A protein surface that mixes exposed hydrophobic side chains with charged ones poses a double problem: a binder must cover the greasy patches while keeping the nearby charges paired or in water. The target here, an MmcQ-like protein, presented such a surface. Every structure came from a prediction, and every effect from comparing predicted interfaces, so nothing was measured.

Target sequence: MNIQQLYEFCLSKKAVTEHFPFDEDTLVFKVGGKMFCLTSLKEWEKGTPALNLKGDPEKNEELRAEYEAINPGFHMNKTYWNTVDFNGDVSDKMMLELINHSYELIYKGLTKKLRDEIEKEAN

Starting binder sequence: MKKISIEELRKRFKNSIADQIKAQLYKLFKEVLKSEGDIESEAFDLMMELDGLSEKQLEKVLKKLTKKYGKSGKKKMPKKEIEKIIEEIRNQ

Backbone model:
């Protein structure tokens, strides 16, 4: 998967926007103003792309134990965030599933009012 | 624009005042945090506390932290003290 495919996949989801809230290198996708996927553009250029994705703490421990490519989130809250490397034991299909899970966790954590507003605009 | 390159993505930062203020706050958090652990991880947590703040509120957080840090003679602050400041401004 390349950066174009990641960009298109994330933006195909309801109410997703892109931002650079840390520096000019860290691309962040948000839903309802909250981050669900982060990536370093420099790492894409180097051929070592990775995503930072949110997950449930217990599931995160299981994933990190099972997959070499899944590690505690680099420079972030390690309870909730993973760094998931491309080009390892995580397939592109699984990466898309992890992105979806992160999106759903963040979406479900939005206020009911905001979720309702998002659903109205999507229709 | 649906077709995007890394170079085009990098240009997006310049067009967001809110992102520029947040990026300044991230650097400031790393400078002012009193941490015995992973400063970067604690700064990340503080960045999550900025979600939902307006540009005016973000500017207030930046100004208040800068002023407090300077007045203290650059004395570092625990994460909870910074979280209190953010929460006070969120509730304004």
């Amino acid at each position: 998967m390349n950066i174009q495919q990641l960009y298109e996949f994330c933006l195909s989801k309801k109410a997703v926007t892109e931002h650079f809230p840390f520096d000019e290198d860290t691309l962040v996708f948000k839903v309802g103003g909250k981050m669900f996927c982060l990536t370093s553009l420099k790492e894409w250029e180097k051929g070592t792309p990775a995503l930072n994705l949110k997950g449930d703490p217990e599931k995160n421990e299981e994933l990190r134990a099972e997959y070499e490519a899944i590690n505690p989130g680099f420079h972030m809250n390690k309870t909730y965030w993973n760094t998931v490397d491309f080009n390892g034991d995580v397939s592109d299909k699984m990466m898309l599933e992890l992105i979806n899970h992160s999106y759903e966790l963040i979406y479900k954590g939005l206020t009911k009012k905001l979720r309702d507003e998002i659903e109205k605009e999507a229709n | 624009m649906k077709k995007i390159s890394i170079e085009e993505l990098r240009k997006r930062f310049k067009n967001s005042i809110a992102d520029q203020i947040k990026a300044q706050l991230y650097k400031l958090f790393k400078e002012v945090l009193k941490s015995e652990g992973d400063i970067e991880s604690e700064a990340f947590d503080l960045m999550m506390e900025l979600d939902g703040l307006s540009e005016k509120q973000l500017e207030k957080v930046l100004k208040k932290l800068t002023k407090k840090y300077g007045k203290s003679g650059k004395k570092k602050m625990p994460k909870k003290e910074i979280e209190k400041i953010i929460e006070e401004i969120r509730n304004q």

The binder's first helix lay against target Y7, F20, L27 and L41. Its second helix followed target H19, F20, P21 and F22, where a strand ran into a loop, and its third covered target F22, M35, H75, M76 and W81. Each candidate was made from the best design so far, initially the starting binder.

The first candidate was D19I+K22R, in the second helix. Binder D19 had touched target H19 and F20 and hydrogen-bonded to the F20 backbone, while binder K22 had rested on target P21, near K30. Engineered into the starting binder, these mutations were predicted to loosen binding greatly. No reliable bound arrangement emerged. Losing the aspartate's interactions was a plausible cause, though the two changes were not separated.

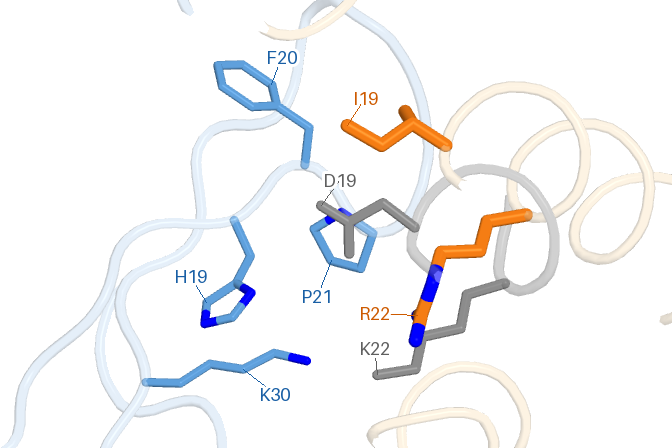
D19I+K22R beside target H19, F20, P21 and K30, with old side chains in gray, new ones in orange and target residues in blue. Dashes in these pictures mark polar contacts in a single prediction; the description keeps to bonds found in a majority of the models.

L9V+D45Y altered a first-helix leucine nestled against target Y7, L27 and L41, and a third-helix aspartate that only grazed target N77. Modelling the pair suggested far poorer binding, and the binder could not be placed with confidence. Valine may have been too short for the hydrophobic patch, or tyrosine too bulky for its surroundings.

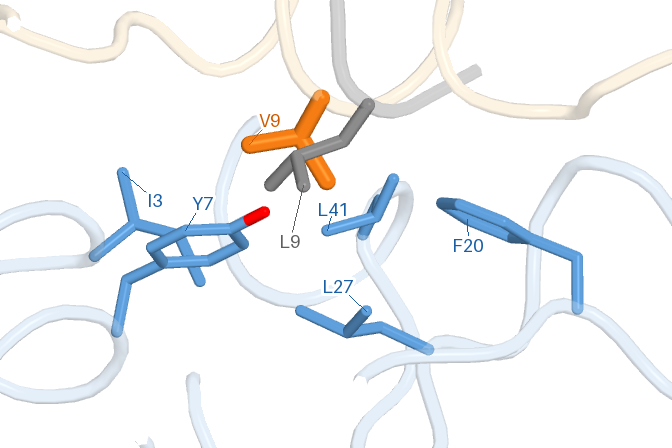
L9V with target I3, Y7, F20, L27 and L41.

L9W replaced only that leucine, again over target Y7, L27 and L41. Against the best design so far, predicted binding was about equivalent. Tryptophan kept those partners and added target I3 and F20, but binder R12 lost its contact with F20. The patch apparently had room for a larger side chain without rewarding it, and leucine stayed.

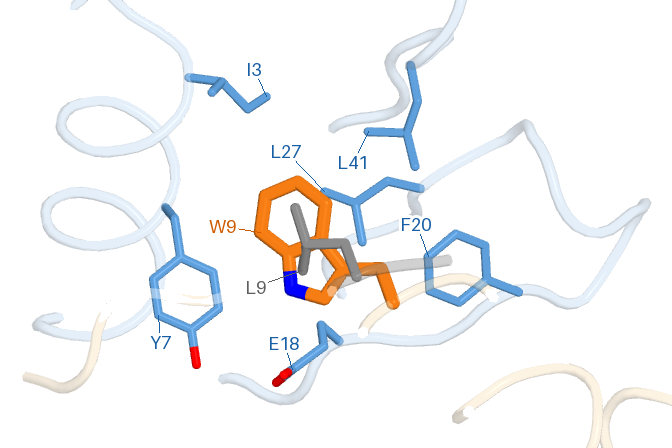
L9W among target I3, Y7, E18, F20, L27 and L41.

In K3T+I6Y, the original loop lysine had brushed target Q4, and the first-helix isoleucine had leaned on target L41 and E45. Built into the binder, the mutations roughly preserved predicted binding and were not kept. Threonine settled against target Q4, and tyrosine additionally reached target I3 and W44. Elsewhere, binder R12 gained target Y7 while binder M48 lost target W81. Extra contact at this end seemed to bring little net benefit.

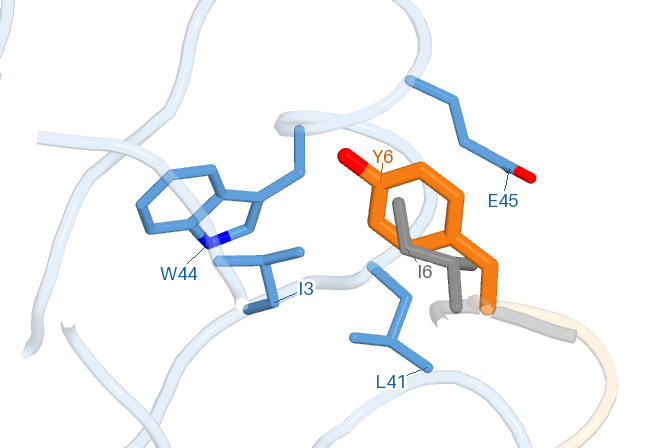
I6Y with target I3, L41, W44 and E45.

F44V shrank a third-helix residue that had contacted target F22, M35, M76 and W81. The calculation suggested essentially unchanged binding. Valine retained only target F22 and M76, so a smaller hydrophobic group was perhaps sufficient here. Phenylalanine remained in the design.

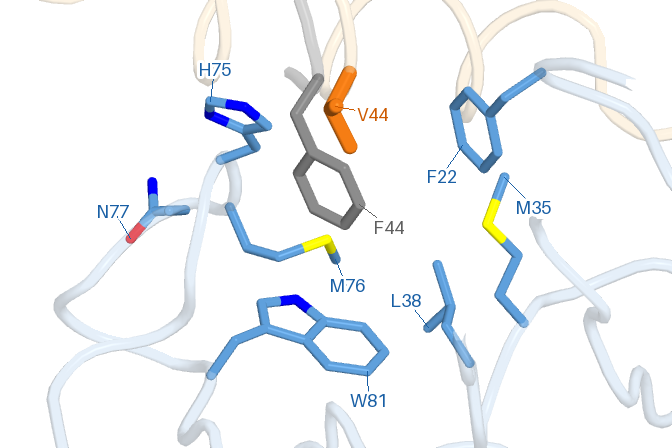
F44V facing target residues including F22, M35, M76 and W81.

K2M+A23V changed two residues that had hydrogen-bonded through their backbones, K2 in the opening loop to target Q4 and A23 in the second helix to target P21. Compared with the best design so far, modelled binding was weaker. Valine kept its bond and touched target F22 and D23, but methionine found no stable partner. Binder I4 also lost its bond to target Q4, and binder R12 and F13 lost target F20 and D23, respectively. Either mutation might have shifted the binder's N-terminal region.

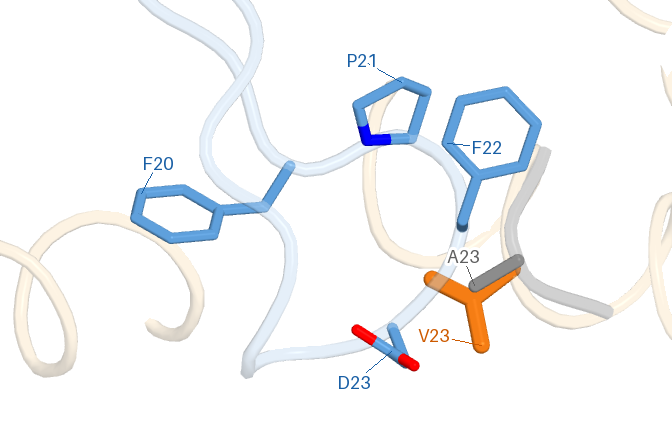
A23V beside target F20, P21, F22 and D23.

D19I+Y26V replaced the aspartate at target H19 and F20, along with a second-helix tyrosine lying on target F22. Introduced together, the mutations loosened predicted binding. Isoleucine lay against target P21 and F22 instead, and valine made no lasting contact. Despite some new contacts elsewhere, the backbone bonds to target Q4 disappeared. The binder may have slipped without the aspartate's hydrogen bond, although losing the aromatic ring could also have contributed.

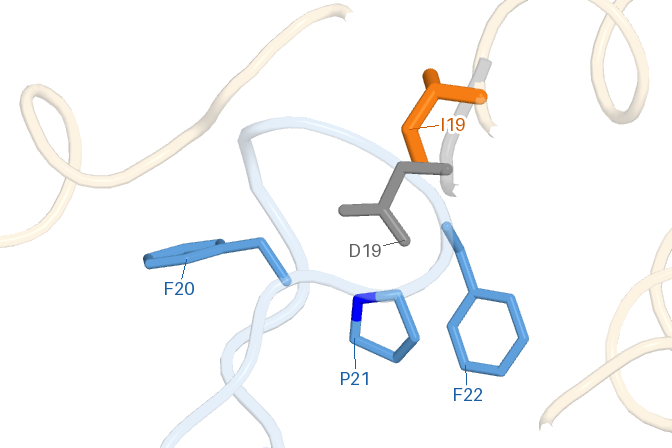
D19I near target F20, P21 and F22, with the old binder laid onto the new pose.

D19T changed only the aspartate that had met target H19 and bonded to the F20 backbone. Modelling pointed to much poorer binding, with no dependable placement of the binder. This isolated position 19 as sensitive. Threonine can form hydrogen bonds, but its branched, neutral side chain probably lacked the geometry or charge needed.

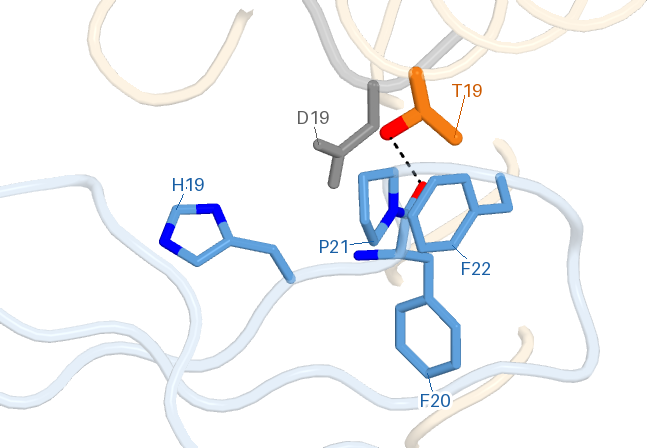
D19T with target H19, F20, P21 and F22.

M47W enlarged a third-helix methionine resting on target P21 and F22. Relative to the best design so far, predicted binding was far weaker. No convincing complex formed in the model, so the cause remained uncertain, but a rigid indole may not have fitted where a flexible chain had.

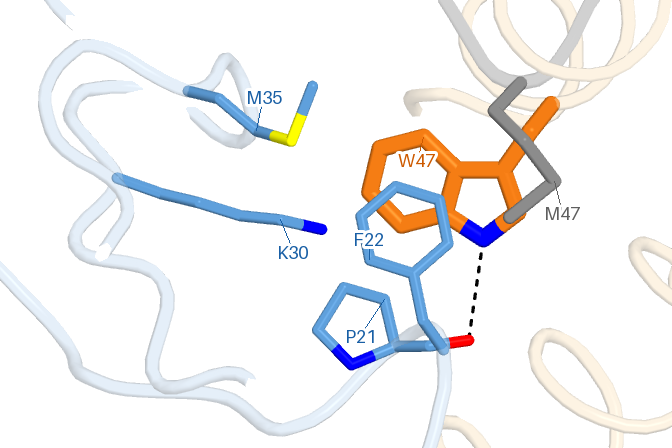
M47W near target P21, F22, K30 and M35.

M48E+D51E changed a third-helix methionine on target M35 and W81, and an aspartate in the following loop beside target K34. Engineered into the binder, the mutations tightened predicted binding, and this became the best design so far. Binder E48 touched target M35 and binder E51 touched target G33, while binder I4 lost its bond to target Q4 and binder R12 left target F20. These contacts did not explain the gain. Attraction between the glutamates and nearby target lysines was a possibility, but neither mutation could be credited alone.

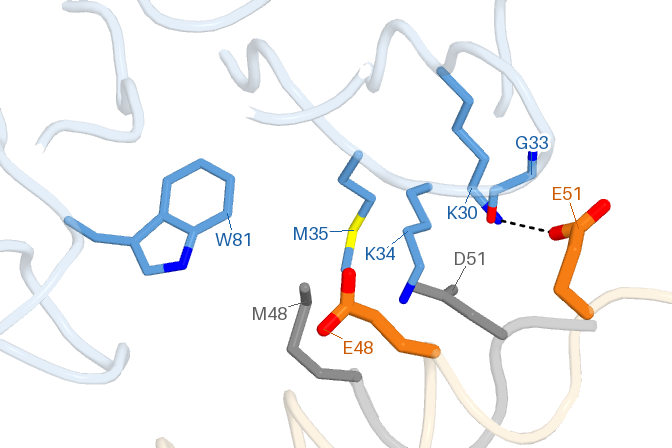
M48E+D51E with target K30, G33, K34, M35 and W81.

I4H+R10Q replaced a loop isoleucine on target Q4 and Y7, and a first-helix arginine that had touched target L41 and formed salt bridges with D25 and E45. Evaluating the pair suggested little change in predicted binding, and it was set aside. Histidine contacted target Y7 and restored the backbone bond to Q4, whereas glutamine kept only target L41. The salt bridges may have been worth little, or their loss was offset by gains such as binder R12 returning to target F20.

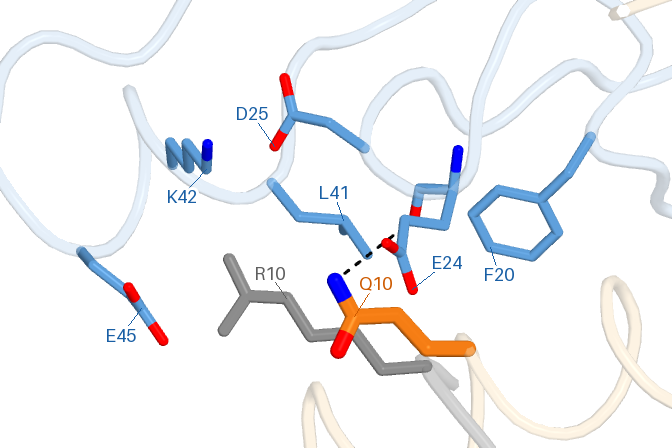
R10Q with target F20, E24, D25, L41, K42 and E45.

S41I+M47F altered the third helix, where serine had lightly touched target H75, M76 and N77, and methionine had covered target P21 and F22. Beside the best design so far, computed binding was much weaker. The binder's position was unresolved. As with M47W, an aromatic ring at position 47 may have crowded the target loop, though isoleucine could also have been responsible.

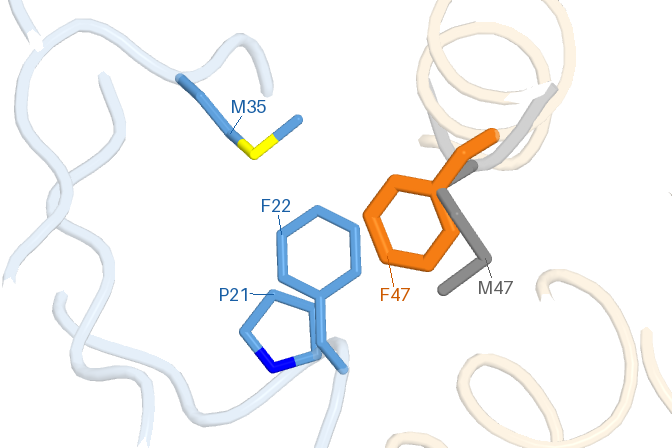
M47F beside target P21, F22 and M35.

F44Y added a hydroxyl to a ring then surrounded by target F22, M35, L38, M76 and W81. Placed in the best design so far, the mutation was predicted to loosen binding. Tyrosine lost target L38 and W81. Since valine had given up W81 without evident cost in the starting binder, the likelier problem was accommodating a polar hydroxyl in a hydrophobic pocket.

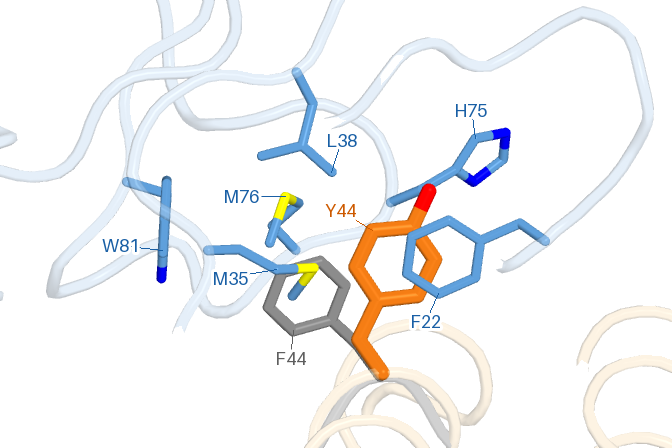
F44Y among target F22, M35, L38, H75, M76 and W81.

E40Y replaced a third-helix glutamate lying against target H75. Modelling suggested better binding, and the mutation was carried forward with M48E+D51E. Tyrosine touched the same histidine and gained no new partner. Its flat ring perhaps covered the imidazole better, at a lower cost in shed water than a carboxylate paid.

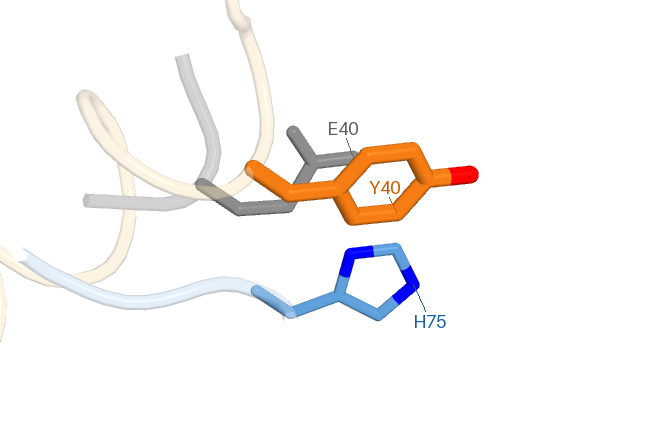
E40Y against target H75.

D19N neutralized the aspartate at target H19 and F20 while nearly preserving its shape. Versus the best design so far, expected binding was far weaker. Asparagine still touched target F20 and bonded to its backbone, but lost H19, and a new salt bridge from binder E51 to target K34 did not compensate. Together with the threonine and isoleucine variants, this implied a need for the carboxylate itself, beyond simply a hydrogen bond.

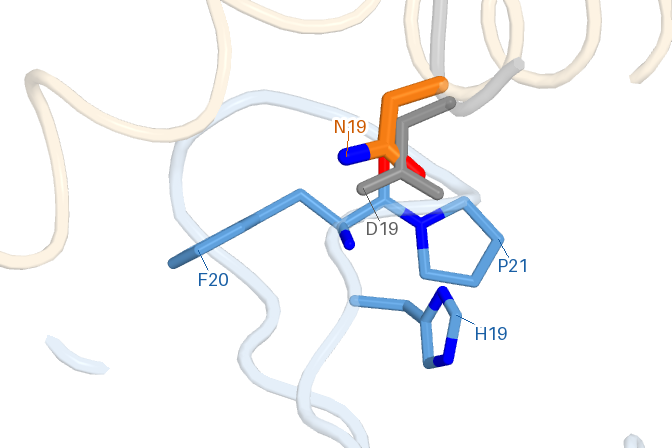
D19N with target H19, F20 and P21.

K22M replaced the second-helix lysine that had rested on target P21 with its positive charge close to target K30. Added to the best design so far, the mutation tightened predicted binding and was kept. Methionine still covered target P21, while binder A23 gained contact with target F22 and binder D45 hydrogen-bonded to target N77. It probably preserved the lysine's nonpolar contact while removing a repulsion that arginine would have retained.

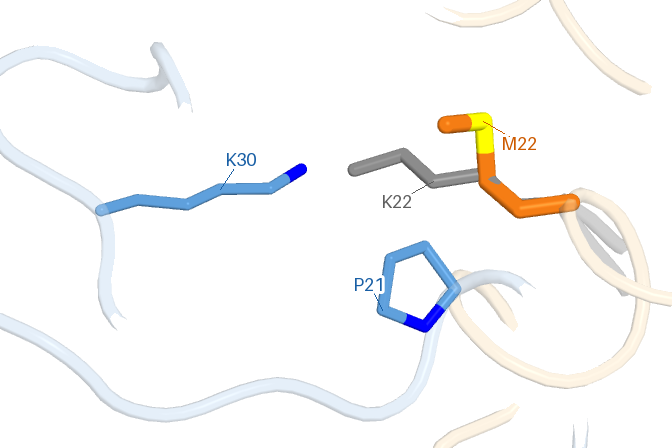
K22M beside target P21 and K30.

The best design overall carried K22M+E40Y+M48E+D51E and was predicted to bind far better than the start, with a confidently modelled interface. In that complex, binder E48 and E51 formed salt bridges with target K54 and K34, respectively, lending some support to an electrostatic explanation of their benefit.

Final binder sequence: MKKISIEELRKRFKNSIADQIMAQLYKLFKEVLKSEGDIYSEAFDLMEELEGLSEKQLEKVLKKLTKKYGKSGKKKMPKKEIEKIIEEIRNQ

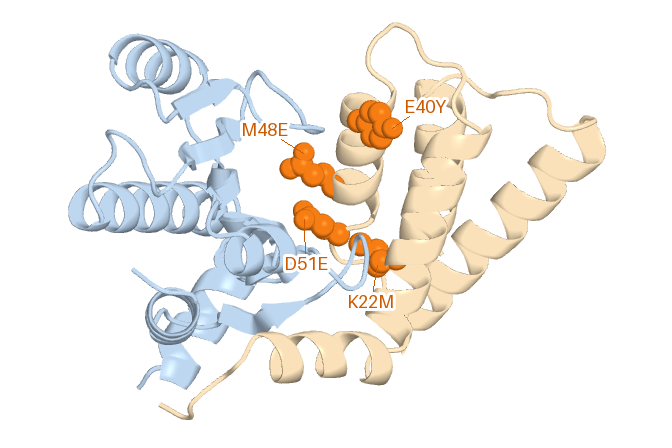
The whole final complex, with the target in pale blue, the binder in pale orange and side chains that differ from the start as orange spheres.

The predictions favored a binder closely matched to the target stretch from H19 to F22, with aspartate at binder position 19, uncharged methionine at 22 and flexible methionine at 47. Farther along, they favored tyrosine at binder position 40 against target H75, a nonpolar residue at binder position 44, and the pair of glutamates at 48 and 51 near target lysines. Leucine or tryptophan served at binder position 9, though extra contacts around the first helix brought no clear gain. The predictions argued against replacing binder D19, putting tryptophan at 47 or tyrosine at 44, and, by inference, leaving a positive charge beside target K30.